Researcher: The target is the putative ribosomal RNA large subunit methyltransferase H from Methanospirillum hungatei JF-1.

Its sequence: MVRIRIRAIGKIKESFIRDAIADYAKRMCSFCQVECIEYPEAPVPDTHPSTIEMACVSEGEKLCSGIDSLDYVIILDRTGKQVSSEGLAEVIRRCEIEGPYQLVFIIGGPHGLSKDCLQKGNIILSLSAMTFPHQIARLLLYEQLYRAFTIIRGLPYHR

The starting design, an 86-residue minibinder: MKLEDFTPEEFVEWFEETAASVDPEAAEEMEDFIDGLTDDDVLEAYRILARHYGFLRGYDLEDPYAARVVGRALLKYMYKEALKAR

What is the site like?

Modeller: Target residues Phe16, Tyr24, Met130, Phe132, Ile136, Leu140 and Tyr157 offer nonpolar surface, alongside charged Glu14, Asp23, Arg27, Glu143 and Arg147. The binder meets them with its fourth helix and the preceding loop. All structures and outcomes here come from computed predictions of the interface, not from measurements.

Researcher: What does Tyr65Lys do in that binder loop?

Modeller: Predicted binding is weaker. The tyrosine hydrogen-bonds to target Asp23 and rests against Tyr24 and Arg27, while the lysine variant cannot be placed reliably. It probably suffers from losing the ring and bringing positive charge near Arg27.

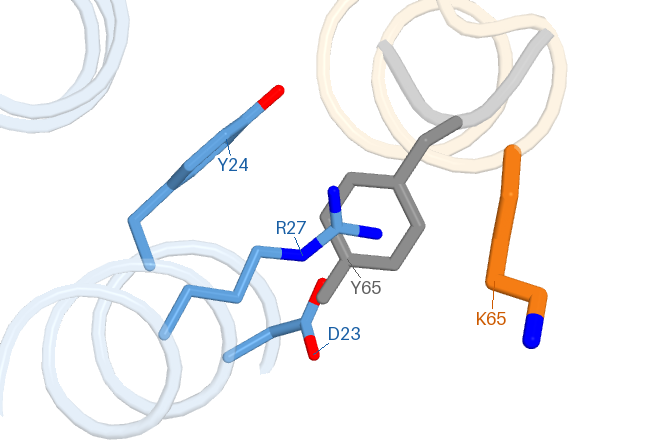
Tyr65Lys, with the old side chain gray, the new one orange, and target Asp23, Tyr24 and Arg27 blue. Dashes in these pictures mark polar contacts in a single prediction; the description keeps to bonds found in a majority of the models.

Researcher: And Asp63Leu, in the same loop?

Modeller: It is expected to hurt. The aspartate lies against target Tyr157, and with leucine the binding arrangement becomes uncertain. The bulkier side chain may fit poorly there.

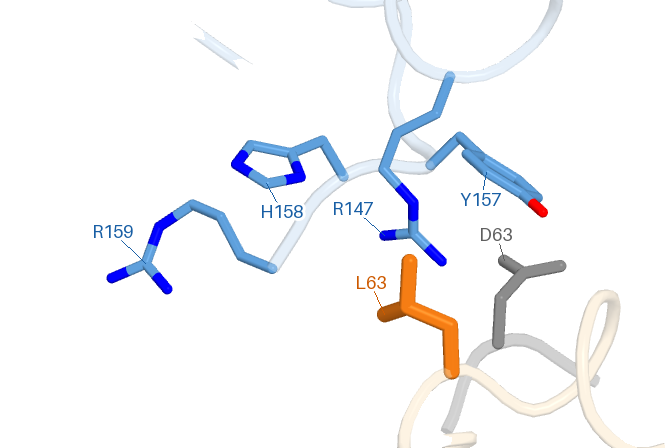
Asp63Leu with target Arg147, Tyr157, His158 and Arg159.

Researcher: What about Lys80Ala, on the binder's fourth helix?

Modeller: That variant is predicted to bind more weakly. Lysine forms a salt bridge with target Glu14 and leans on Phe16. Alanine keeps neither contact, presumably because it is too short.

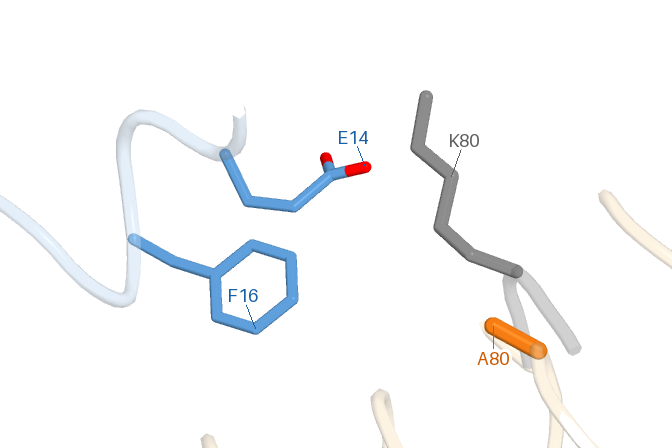
Lys80Ala with target Glu14 and Phe16.

Researcher: How does Ala73Phe fare on that helix?

Modeller: Predicted binding is much weaker. Alanine sits against target Phe16, and the variant has no dependable placement. A space that suits a methyl group probably cannot hold a ring.

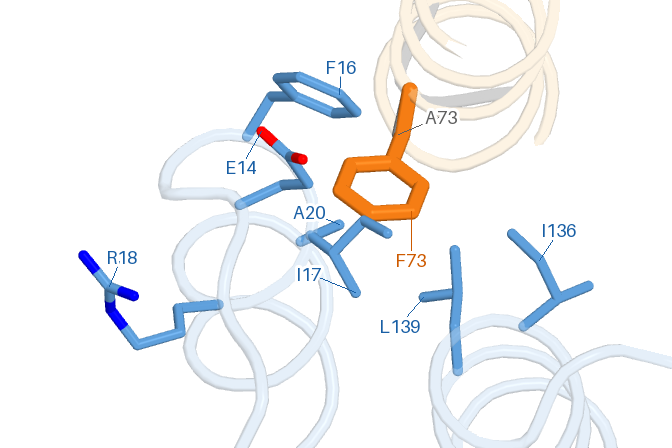
Ala73Phe laid onto the earlier design's pose, with target residues including Phe16, Ile17 and Ile136.

Researcher: And Ala73Tyr?

Modeller: It too is expected to hurt badly. Alanine's fit against target Phe16 again gives way to an uncertain complex. Both rings fare poorly, with or without a hydroxyl, which points to size.

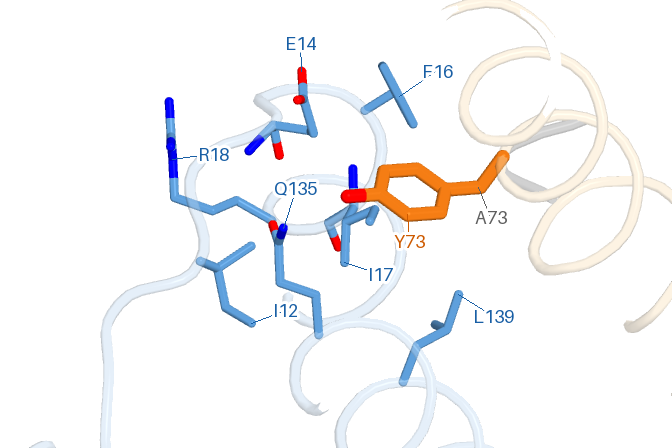
Ala73Tyr laid onto the earlier design's pose, with target residues including Phe16, Ile17 and Leu139.

Researcher: Back in the loop, what comes of Asp63Ala?

Modeller: Predicted binding is stronger, and this replaces the starting design as the running best. Alanine keeps the contact with target Tyr157, and binder Tyr59 gains a hydrogen bond to target Gln144. Leucine also removes the charge, so alanine's small size seems to matter, perhaps by letting the loop settle.

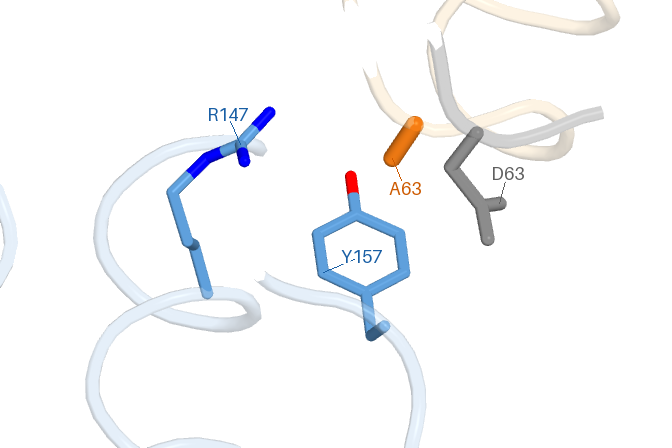
Asp63Ala with target Arg147 and Tyr157.

Researcher: With Ala63 carried forward, what does Ala66Leu do?

Modeller: The design is predicted to bind far more weakly. This alanine, early in the fourth helix, nestles against target Glu143. No convincing complex emerges with leucine, whose bulk may hold the helix away.

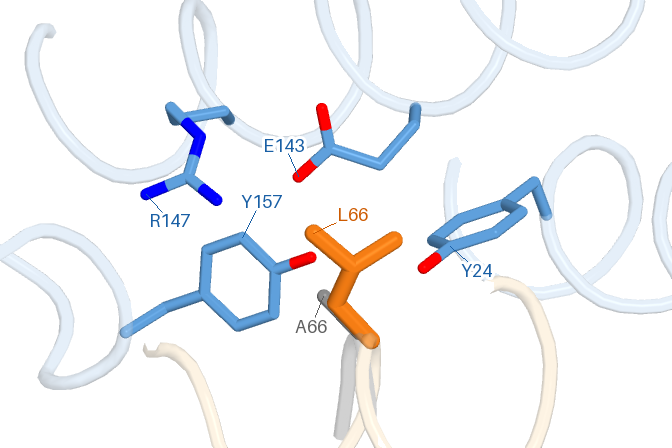
Ala66Leu with target Tyr24, Glu143, Arg147 and Tyr157.

Researcher: What about Gly54Val, in the loop?

Modeller: Predicted binding is much weaker. Glycine only grazes target Met130, yet valine leaves the binder's position unclear. So faint a contact explains little. The loop may need a backbone shape that glycine adopts easily and branched valine resists.

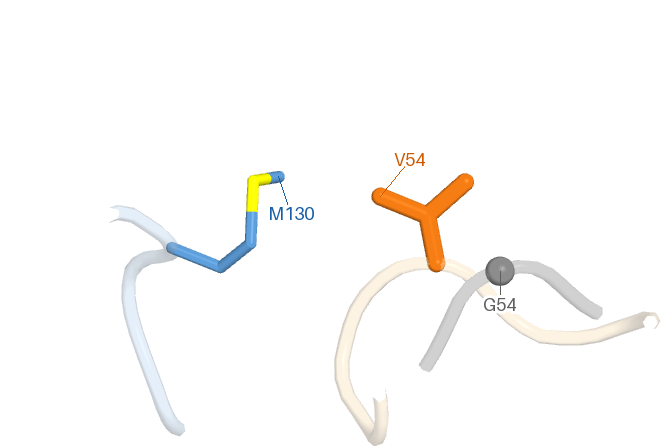
Gly54Val with target Met130.

Researcher: And Tyr79Trp, on the fourth helix?

Modeller: This substitution is expected to hurt. Neither ring touches the target consistently. The hydrogen bond from binder Tyr59 to target Gln144 disappears, but the contacts do not show why.

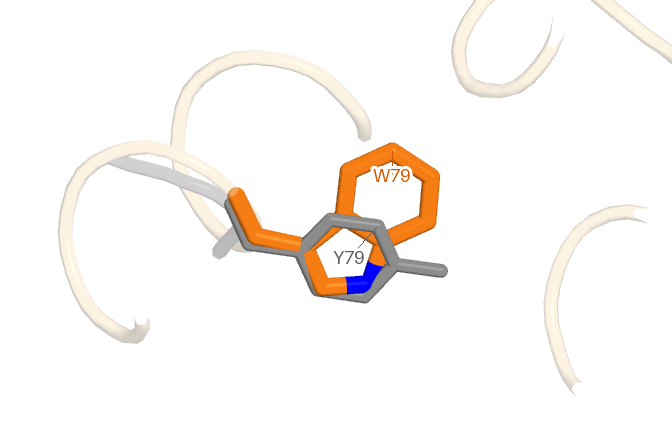
Tyr79Trp, with no target residue near enough to draw.

Researcher: How does the round with Val69Asp go?

Modeller: Predicted binding is far weaker. From the fourth helix, valine presses against target Ala20, Asp23 and Tyr24, whereas the aspartate variant finds no reliable seat. Burying a negative charge beside Asp23 is probably costly.

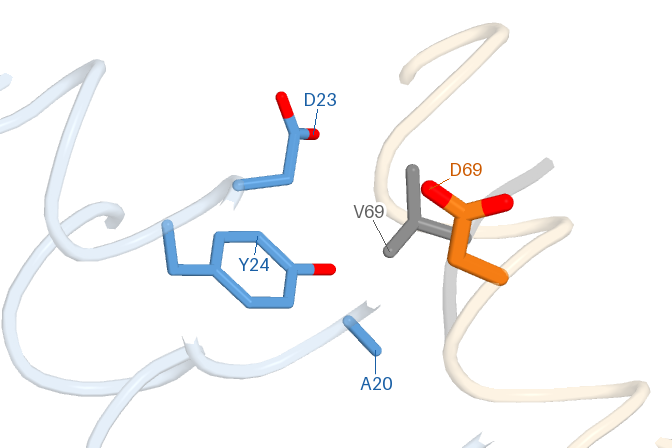
Val69Asp with target Ala20, Asp23 and Tyr24.

Researcher: What does Arg57Pro do in the loop?

Modeller: The variant is predicted to bind much more tightly and becomes the running best. Arginine merely brushes target Met130, while proline packs against it. Binder Leu56, Tyr59 and Pro64 gain packing with target Leu140, Glu143 and Tyr157, respectively. In exchange, binder Leu56 leaves target Ile136, binder Ala66 leaves target Glu143, and binder Tyr65 loses its hydrogen bond to target Asp23. Proline restricts the backbone, so it may hold the loop in a shape that suits the site.

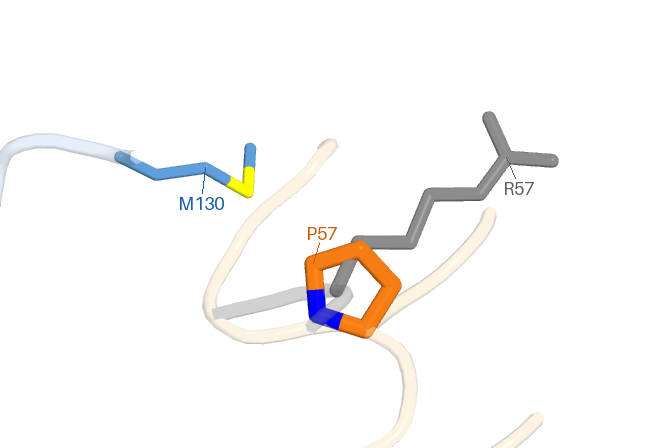
Arg57Pro with target Met130.

Researcher: With Pro57 and Ala63 both in place, how does Ala66Leu fare?

Modeller: Again it is expected to hurt badly. Alanine now makes only light contact with target Tyr24 and Tyr157, but leucine still yields no trustworthy placement. Light contact apparently does not mean spare room.

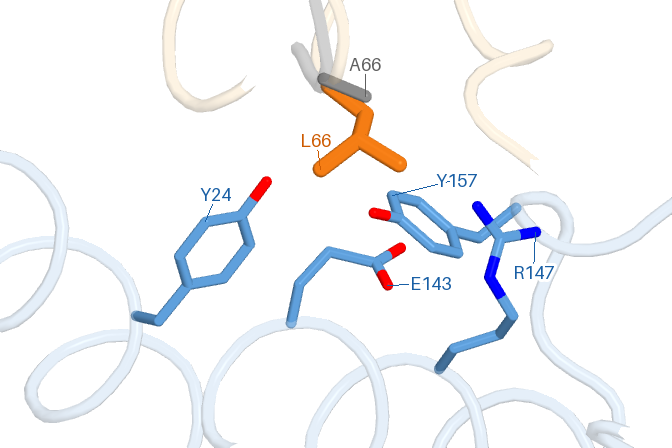
Ala66Leu with target Tyr24, Glu143, Arg147 and Tyr157.

Researcher: And Glu62Asp, in the loop?

Modeller: Predicted binding is weaker. Glutamate has no lasting target contact, and aspartate just reaches target Arg159. Binder Tyr65 regains its hydrogen bond to target Asp23, binder Ala66 returns to target Glu143, and binder Arg68 no longer sits close to like-charged target Arg27. However, binder Tyr59 loses its bond to target Gln144, and binder Pro64 comes off target Tyr157. Those losses seem to outweigh the gains.

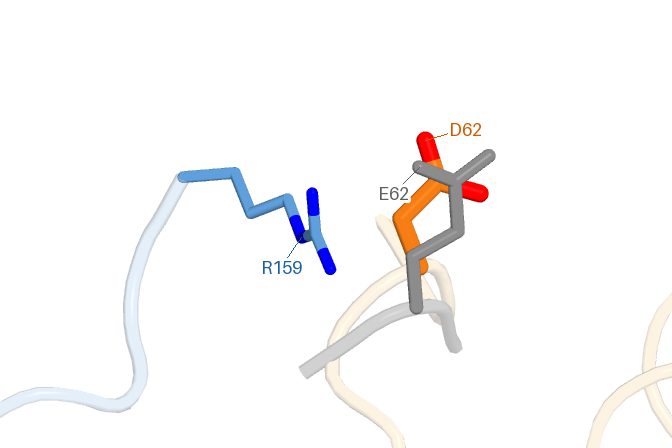
Glu62Asp with target Arg159.

Researcher: What follows from Leu56Lys, also in the loop?

Modeller: That design is predicted to bind much more weakly. Leucine lies against target Phe132 and Leu140, while lysine only skims Met130. Binder Phe55 shifts from target Ile136 to Met130, and despite some new packing elsewhere, the same Tyr59 bond and Pro64 contact are lost. A charged side chain probably suits this oily patch poorly.

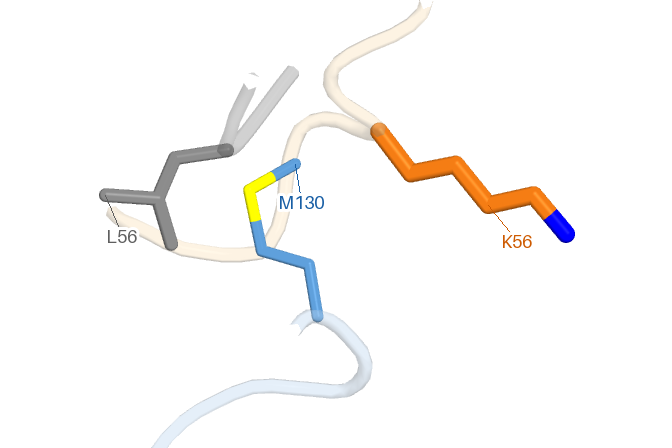
Leu56Lys with target Met130, the old binder laid onto the new pose.

Researcher: And Asp60Glu, further along the loop?

Modeller: Predicted binding is far weaker. Aspartate holds target Arg147 through a salt bridge and a backbone hydrogen bond, but glutamate hardly contacts it. Binder Tyr59 loses its packing on target Glu143 and its bond to Gln144, and binder Pro64 leaves target Tyr157, although binder Tyr65 recovers target Asp23. The charge is unchanged, so the extra length likely upsets the geometry.

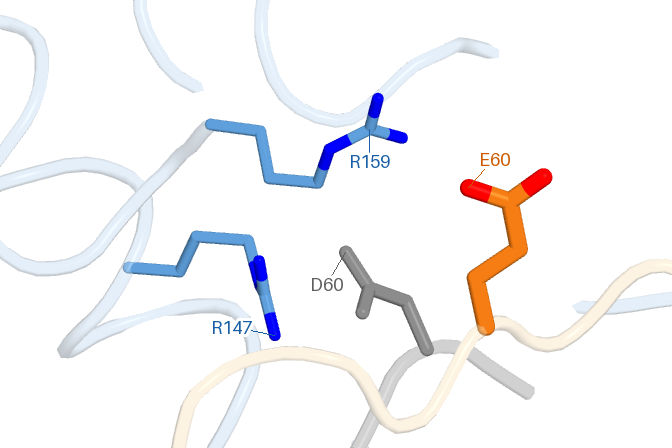
Asp60Glu with target Arg147 and Arg159.

Researcher: Which design is best overall?

Modeller: The one carrying Arg57Pro and Asp63Ala. It is predicted to bind much more tightly than the start, with a confidently modelled interface.

Its sequence: MKLEDFTPEEFVEWFEETAASVDPEAAEEMEDFIDGLTDDDVLEAYRILARHYGFLPGYDLEAPYAARVVGRALLKYMYKEALKAR

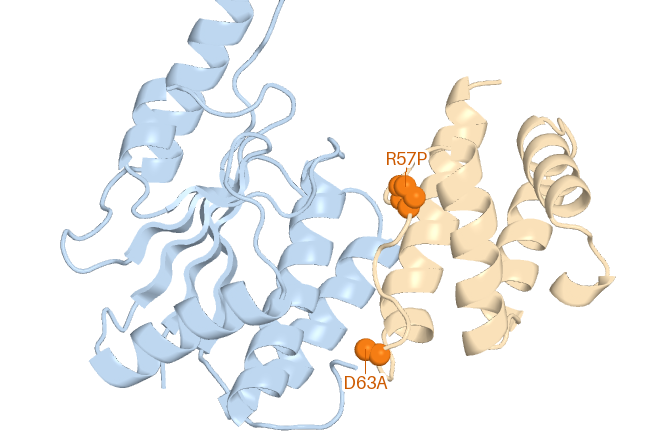
The whole final complex, with the target pale blue, the binder pale orange and the side chains that differ from the start as orange spheres.

Researcher: What does this target want from a binder?

Modeller: The predictions favor a closely fitted loop beside a largely nonpolar helix face. In the binder's loop, that means hydrophobic Leu56 on target Phe132 and Leu140, rigid Pro57 on Met130, and small Ala63 with Pro64 and aromatic Tyr65 on Tyr157. Binder Tyr59 supplies hydrogen bonds to target Glu143 and Gln144, and short, acidic Asp60 pairs with target Arg147.

On the binder's helix, they favor alanine at 66 and 73 and nonpolar Val69 against target Tyr24. Binder Val70, Leu74 and Tyr77 add packing, though no round tests them. Lysine is preferred to alanine at 80, where it keeps its contact with target Phe16 in the final design but not the salt bridge.

The predictions argue against bulk at binder positions 54, 63, 66 and 73, lysine at 56 or 65, and aspartate at 69. Even conservative substitutions at 60, 62 and 79 are expected to hurt, and each coincides with losing the hydrogen bond from binder Tyr59 to target Gln144.